# A minibinder for an Actinoplanes TIR domain

The target is a TIR domain-containing protein from Actinoplanes, and the sequence shown may cover only one domain. Its binding site combines helices and loops, with positively charged arginine and lysine side chains around a surface of proline, threonine, tyrosine, glutamine and leucine.

Target sequence: MTSNAVPDDDRSPVFFMSYAHRPNNAGDHHVKQFYDLVYSHVDELLGLPPGQEAGFIDAEMTGGQRWSDDLAYAIGHCQVLVPLVSPRYTQSEWCAREWNAFQRRTRRTVPGGALSPGDLPVIPVWWTPYRLDRLPKAIRDVQFFTADGLPRPEMAQMYQKQGLYGLLQLGQPGLEVYEAVGWFLARRIADSYGTHDVEAGDVDFTGLSTRFGEDI

Starting binder, 71 residues: GIELLSSEERVSIFAKIAFLYDNFKEDDLDDFDELIGLMEDFLDADPDEAADKLKKFMDALNKLYNKKASQ

Folding the sequences together gives this model.
Amino acid sequence: MTSNAVPDDDRSPVFFMSYAHRPNNAGDHHVKQFYDLVYSHVDELLGLPPGQEAGFIDAEMTGGQRWSDDLAYAIGHCQVLVPLVSPRYTQSEWCAREWNAFQRRTRRTVPGGALSPGDLPVIPVWWTPYRLDRLPKAIRDVQFFTADGLPRPEMAQMYQKQGLYGLLQLGQPGLEVYEAVGWFLARRIADSYGTHDVEAGDVDFTGLSTRFGEDI
Amino acid sequence: GIELLSSEERVSIFAKIAFLYDNFKEDDLDDFDELIGLMEDFLDADPDEAADKLKKFMDALNKLYNKKASQ
Repeated sequence: MTSNAVPDDDRSPVFFMSYAHRPNNAGDHHVKQFYDLVYSHVDELLGLPPGQEAGFIDAEMTGGQRWSDDLAYAIGHCQVLVPLVSPRYTQSEWCAREWNAFQRRTRRTVPGGALSPGDLPVIPVWWTPYRLDRLPKAIRDVQFFTADGLPRPEMAQMYQKQGLYGLLQLGQPGLEVYEAVGWFLARRIADSYGTHDVEAGDVDFTGLSTRFGEDI
Repeated sequence: GIELLSSEERVSIFAKIAFLYDNFKEDDLDDFDELIGLMEDFLDADPDEAADKLKKFMDALNKLYNKKASQ
């Protein structure tokens, strides 16, 4: 007998991690490593039941296609968008489509409650060093993960100046900060999941702009 | 591409990037964005392109670093 727990699945995956692919998937290993870290923490923090996914990442292009039914489902059901921001991210037409698709969704304050006009739960993180004032306006207007909760202020400074990708390359001092950022980001994701509801919907990529924020 | 660099070289390079992040003026921002793009190109490079990408990245890094450090 099948169980019908579809309402919990309407909010799965909890987060969608968006990053700029290279054509040959170069560097994807490092992104997957960070994704797996955050996935594990979010799953633990929320105690998700079997069949409910903590996250989604588009780690492959299948059969010459850049998206799949799984990607369309994830962007239409996720509760938090997590962009890994770098110069390549800001130039990615596909990442802009993911951004615009998420930003068309509807936020509610509580289940069955009123629509909540305002910012959807987008938590961009610095993958590489990048200046806030150089970002497209749509991205710049969103509050980035700042790592303010870290135990020592120099950890937040290292994150901001190196990005996650830089921290990973530095060995032990960078790895300590990298792991702390992963934990505190996961806490922020879990908190957003518990305090917001982003209504599930079908995603139609037809006509979405390849420029951040232009179809919203 | 990072495997071409010793641990000491990695620390030195990323310390220079942190210095540039802290010390760029408005007229340097396009050059800084280009530098970070070259860094990604190097770090993501296939083995047969890594040495060429490293050279481009290091040339840009040292040029900007020397310019700012002399001010």

All structures and binding outcomes here are computational predictions, and none comes from an assay.

The binder meets the site mainly through helices 1 and 2. Helix 1 lies along the target's Lys161 to Leu170, while the acidic helix 2 runs from target Arg134, across Pro129, to Arg88 and Arg22. Each candidate carries one or two binder edits and is compared with the parent sequence, the best design up to that point.

## The middle of helix 2

Benchmarked against the parent sequence, the candidate with Phe32Trp and Asp33Ala ranks lower for predicted binding. In the parent, Phe32 rests on target Pro129, while Asp33 touches target Tyr130 and forms a salt bridge with target Arg134. The candidate has no reliable pose, and either the larger ring or the lost charge could be responsible.

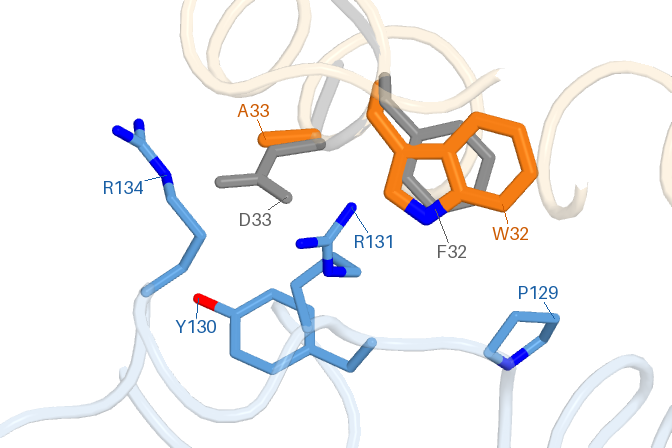
Phe32Trp and Asp33Ala overlaid on the parent's pose, with old side chains in gray, new ones in orange, and target Pro129, Tyr130, Arg131 and Arg134 in blue. The close-ups each come from a single predicted structure, whose polar contacts are dashed; only those that persist from model to model count as bonds in the text.

The Asp41Glu candidate is predicted to lose affinity. Asp41 forms salt bridges with target Arg22 and Arg88, and the glutamate cannot be placed with confidence. Since the charge is unchanged, the extra methylene may put the carboxylate at a less suitable distance.

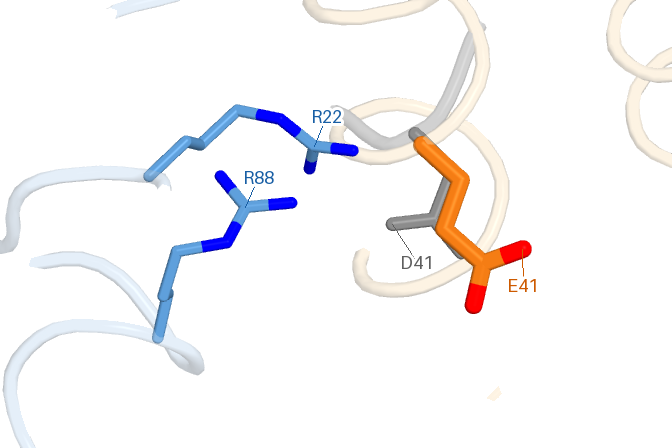
Asp41Glu overlaid on the parent's pose, beside target Arg22 and Arg88.

For modelled binding to the target, Ile36Met is detrimental. Ile36 sits against target Pro87, Thr128 and Pro129. Methionine's contacts are uncertain, but a long, flexible chain may fit this patch less well than a compact, branched one.

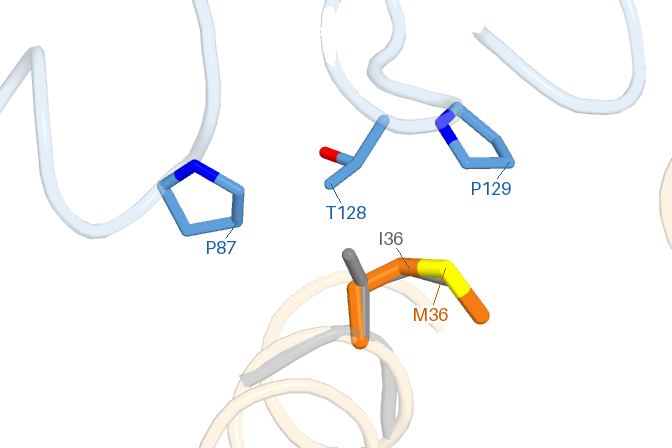
Ile36Met overlaid on the parent's pose, with target Pro87, Thr128 and Pro129.

## Helix 1 and the arginine-facing side of helix 2

In the candidate with Phe14Asn and Asp30Arg, predicted recognition of the target is poorer than in the parent sequence. Phe14 covers target Gln162, Gly166, Gln169 and Leu170, and Asp30 pairs with target Arg134. The edits remove a broad nonpolar ring and put a positive charge where an acid meets an arginine. No dependable pose emerges, and their effects cannot be separated.

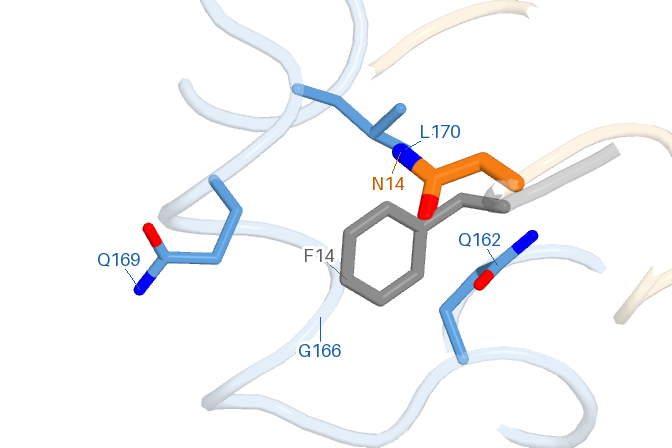
Phe14Asn overlaid on the parent's pose, with target Gln162, Gly166, Gln169 and Leu170.

Following Gly37Glu, predicted binding is greatly enhanced. Gly37, in helix 2, only grazes target Arg88, whereas glutamate lies against target Pro87 and Arg88 and makes a backbone hydrogen bond with the latter. The gain plausibly comes from filling empty space in a positively charged region, and glutamate also favors a helix more than glycine does. This candidate becomes the parent sequence.

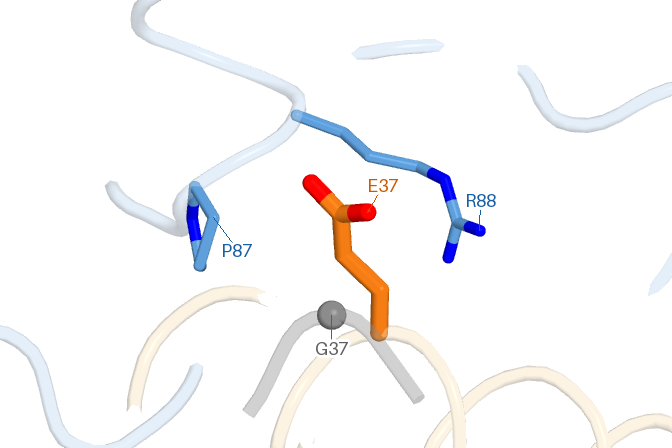
Gly37Glu beside target Pro87 and Arg88.

The computed affinity of the Asp41Ala candidate comes out far behind that of the new parent. Its pose is uncertain, but alanine cannot keep the salt bridges to target Arg22 and Arg88. Together with Asp41Glu, this suggests that both charge and side-chain length matter here.

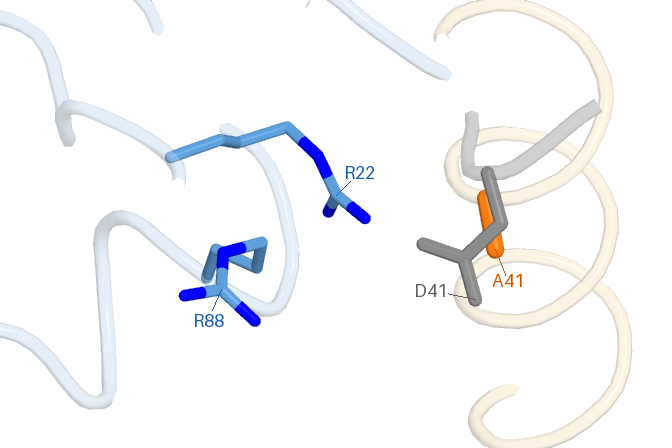
Asp41Ala with target Arg22 and Arg88.

Against the parent sequence, the candidate with Ala18Tyr and Glu40Trp ranks far lower for predicted binding. Ala18 touches target Lys161, while Glu40 forms a salt bridge with target Arg88 and contacts target Thr128 and Tyr165. Neither new ring can be placed reliably. Crowding at either position, or the loss of the acid, could explain the drop.

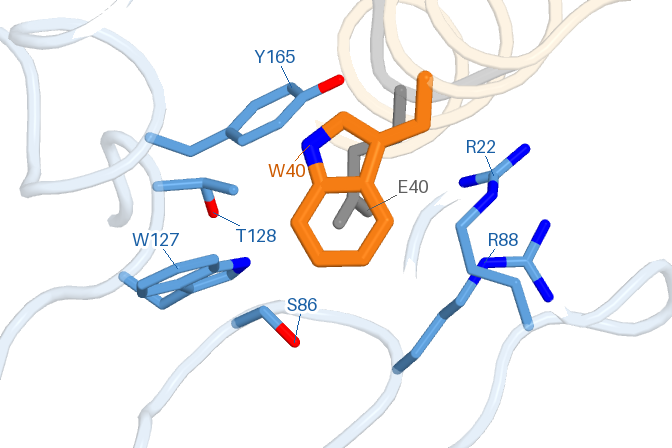
Glu40Trp among target Arg22, Ser86, Arg88, Trp127, Thr128 and Tyr165.

## The loops and the length of helix 2

The candidate with Ile2Ala and Leu43Phe gains a great deal of predicted affinity. Shortening Ile2, in the opening loop, nearly removes its contact with target Gln169. Phe43 meets target Tyr165 and Gln169 as leucine does, but offers a wider, aromatic face. Nearby, binder Met39 gains a contact with target Tyr165, binder Glu40 a backbone hydrogen bond with that tyrosine, and binder Asp44 a hydrogen bond to target His30. This end of helix 2 may be better seated, although neither edit is tested alone. Both are carried forward.

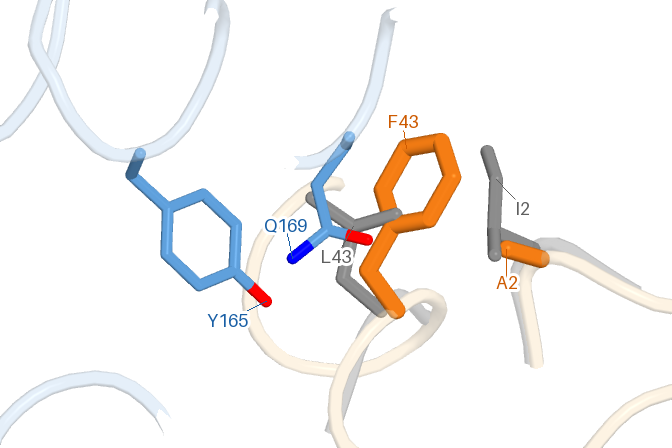
Leu43Phe and Ile2Ala with target Tyr165 and Gln169.

For predicted binding, Phe24Ala is beneficial. In the loop after helix 1, the Phe24 ring leans on target Arg131, whereas Ala24 makes a backbone hydrogen bond with it. Binder Tyr21 gains a backbone hydrogen bond with the same arginine, and binder Ile17 now reaches target Pro129. Removing the ring may let this region settle closer. The edit joins the parent sequence.

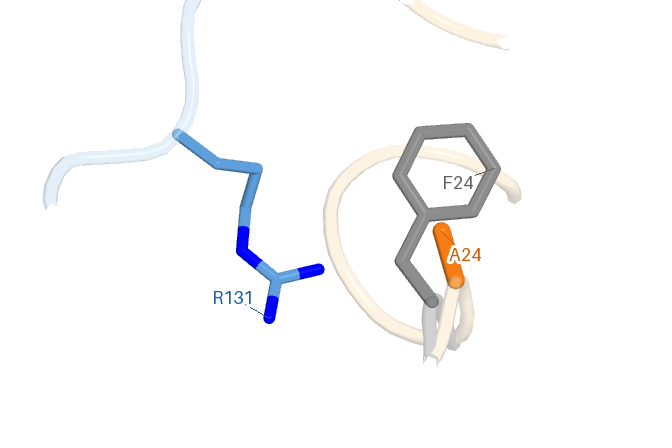
Phe24Ala beside target Arg131.

In the candidate with Ile36Trp and Asp44Tyr, modelled recognition is far poorer than in the parent sequence. Ile36 occupies the patch between target Pro87 and Pro129. Asp44 forms a salt bridge with target Arg22, hydrogen bonds to target His30 and Tyr165, and touches target Ala26 and Gly27. Large rings could disrupt either setting, but the paired edits and an unresolved pose leave the cause open.

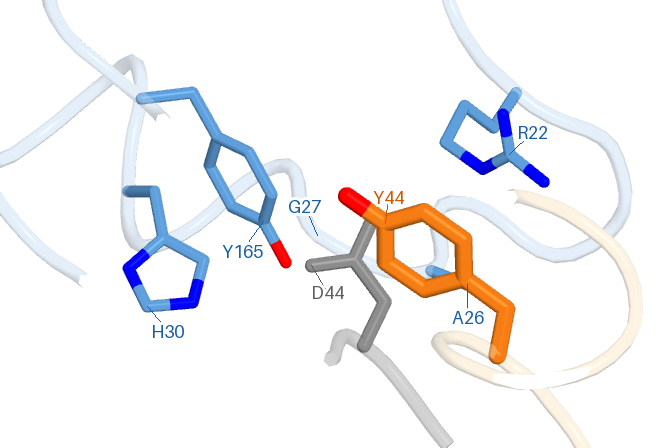
Asp44Tyr with target Arg22, Ala26, Gly27, His30 and Tyr165.

Following Phe32Met, computed binding is reduced. The contact with target Pro129 disappears, and methionine finds no lasting partner. Binder Tyr21 also shifts from target Gln160 and Lys161 toward Pro129 and Tyr130, and binder Phe14 loses its backbone hydrogen bond with target Gln162. Aromatic rings often stack well on proline, and phenylalanine's particular size and shape may suit this spot.

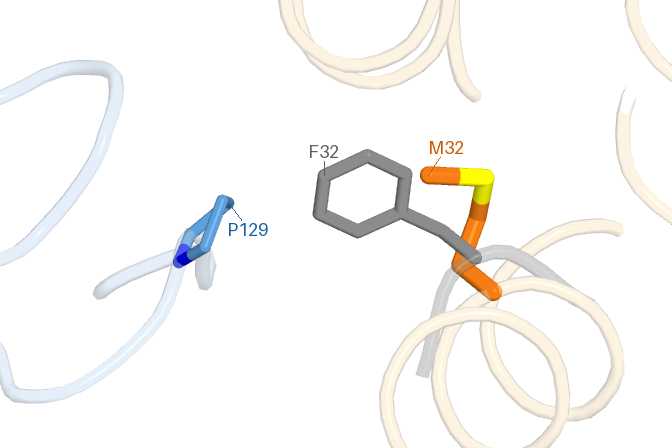
Phe32Met beside target Pro129.

The predicted affinity of the Asp33Pro candidate comes out behind the parent's. Proline keeps the contact with target Pro87 and adds one with target Tyr130, but gives up the salt bridge to target Arg134. The lost charge, also a feature of the earlier Asp33Ala edit, is a likely cost, and proline may strain the helix as well.

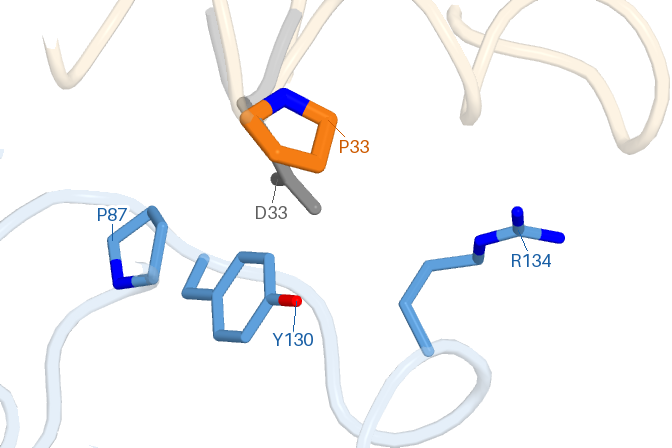
Asp33Pro with target Pro87, Tyr130 and Arg134.

## The face of helix 1

Benchmarked against the parent sequence, the Asp22Ala candidate ranks far lower for modelled binding. Asp22 forms a salt bridge with target Lys161, while alanine makes no stable contact. Binder Ala18 also loses that lysine, and binder Tyr21 loses its hydrogen bond to target Gln160. The charge pair appears to hold this end of the helix in place, and new contacts with target Tyr130 and Gln91 do not compensate.

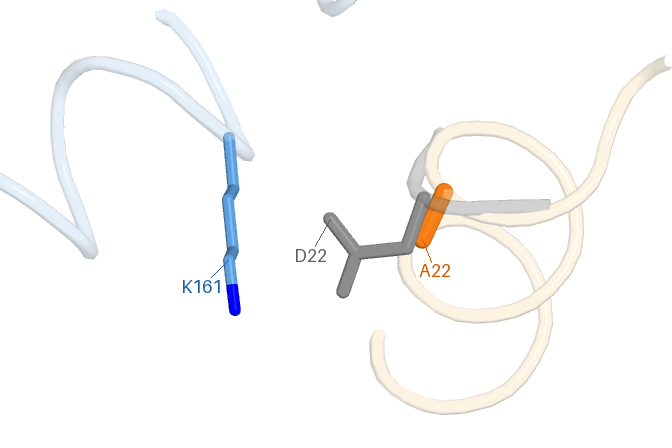
Asp22Ala beside target Lys161.

The Val11Glu candidate roughly keeps its predicted affinity. Valine rests on target Leu170, whereas glutamate only brushes target Leu170 and Gln172. The valine contact therefore seems to contribute little. The parent sequence retains Val11.

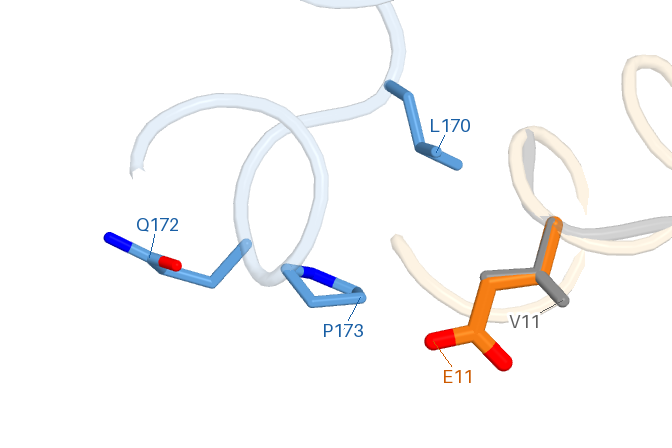
Val11Glu with target Leu170, Gln172 and Pro173.

For computed binding, Arg10Asp is strongly detrimental. Arg10 hydrogen bonds to the backbone of target Gln169. The candidate's pose is in doubt, but aspartate is much shorter, oppositely charged and unable to donate that bond, any of which could matter.

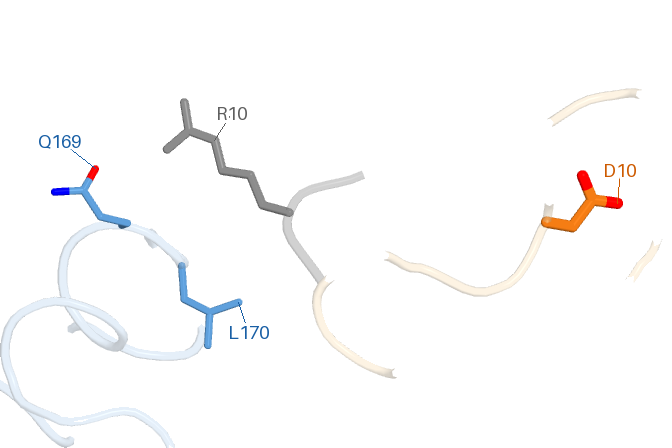
Arg10Asp overlaid on the parent's pose, with target Gln169 and Leu170.

In the Phe14Met candidate, predicted recognition is about equal to that of the parent sequence. Methionine loses target Gln169 but preserves the contacts with target Gln162, Gly166 and Leu170, including the backbone hydrogen bond with Gln162. Nonpolar bulk seems sufficient here, even without a ring. The parent keeps Phe14.

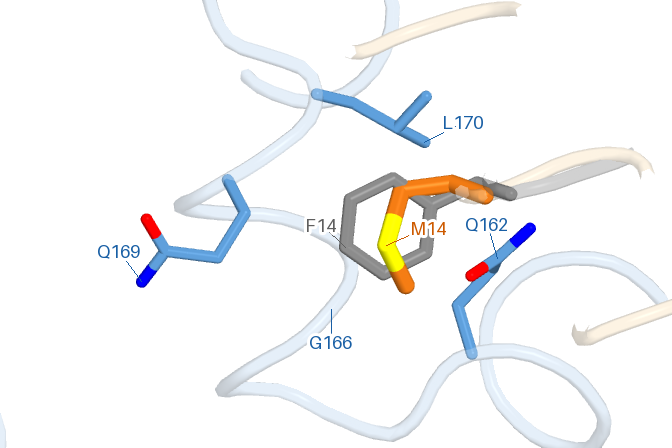
Phe14Met with target Gln162, Gly166, Gln169 and Leu170.

Following Ile17Asn, predicted binding is sharply reduced. Isoleucine lies against target Pro129, whereas asparagine only skims target Gln162. On helix 2, binder Ile36 loses target Pro87 and binder Glu37 loses its backbone hydrogen bond with target Arg88, although binder Glu40 gains a salt bridge to target Arg22. A nonpolar side chain at position 17 may thus help to seat both helices.

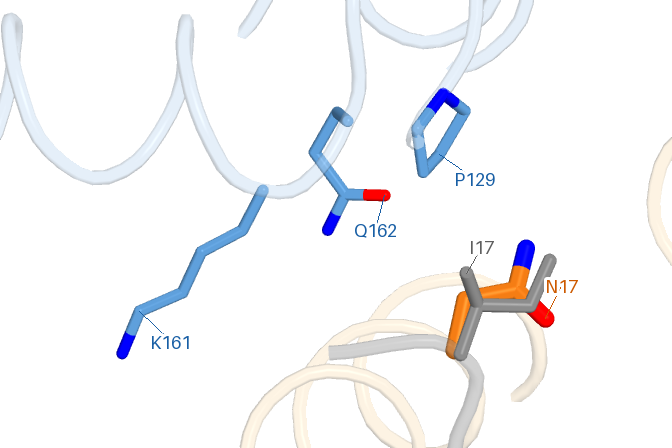
Ile17Asn with target Pro129, Lys161 and Gln162.

## The whole interface

The best design carries Ile2Ala, Phe24Ala, Gly37Glu and Leu43Phe. It ranks far above the starting binder for predicted binding, and its interface is modelled with confidence.

Final sequence: GAELLSSEERVSIFAKIAFLYDNAKEDDLDDFDELIELMEDFFDADPDEAADKLKKFMDALNKLYNKKASQ

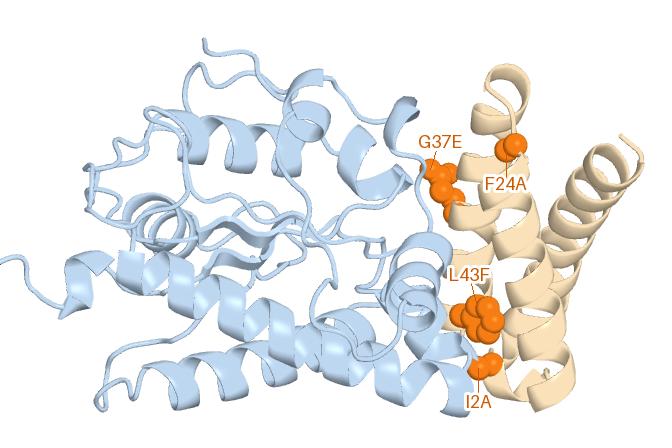
The final complex, with the target in pale blue, the binder in pale orange and the side chains that differ from the start as orange spheres.

The predictions favor acids facing the target's basic residues. The clearest cases are binder Asp22 at target Lys161, binder Glu37 at target Pro87 and Arg88, and binder Asp41 at target Arg22 and Arg88. The binder's Asp30, Asp33, Glu40 and Asp44 fit the same pattern, though their evidence comes from paired edits or a proline substitution.

Between these charges, the predictions favor closely fitting nonpolar side chains: binder Ile17, Phe32 and Ile36 around target Pro129, and phenylalanine or methionine at binder position 14. Binder Phe43 against target Tyr165 is favored in combination with Ala2. The binder also does better with a small residue at position 24 and with Arg10 reaching the target's backbone, while position 11 tolerates glutamate.

The edits to avoid, on these predictions, are those that remove the interface acids, lengthen Asp41, make position 17 polar or position 10 acidic, or put methionine at 32 or 36. Larger aromatic residues at binder positions 18, 32, 36, 40 and 44 also look unfavorable, though each appears only alongside another edit.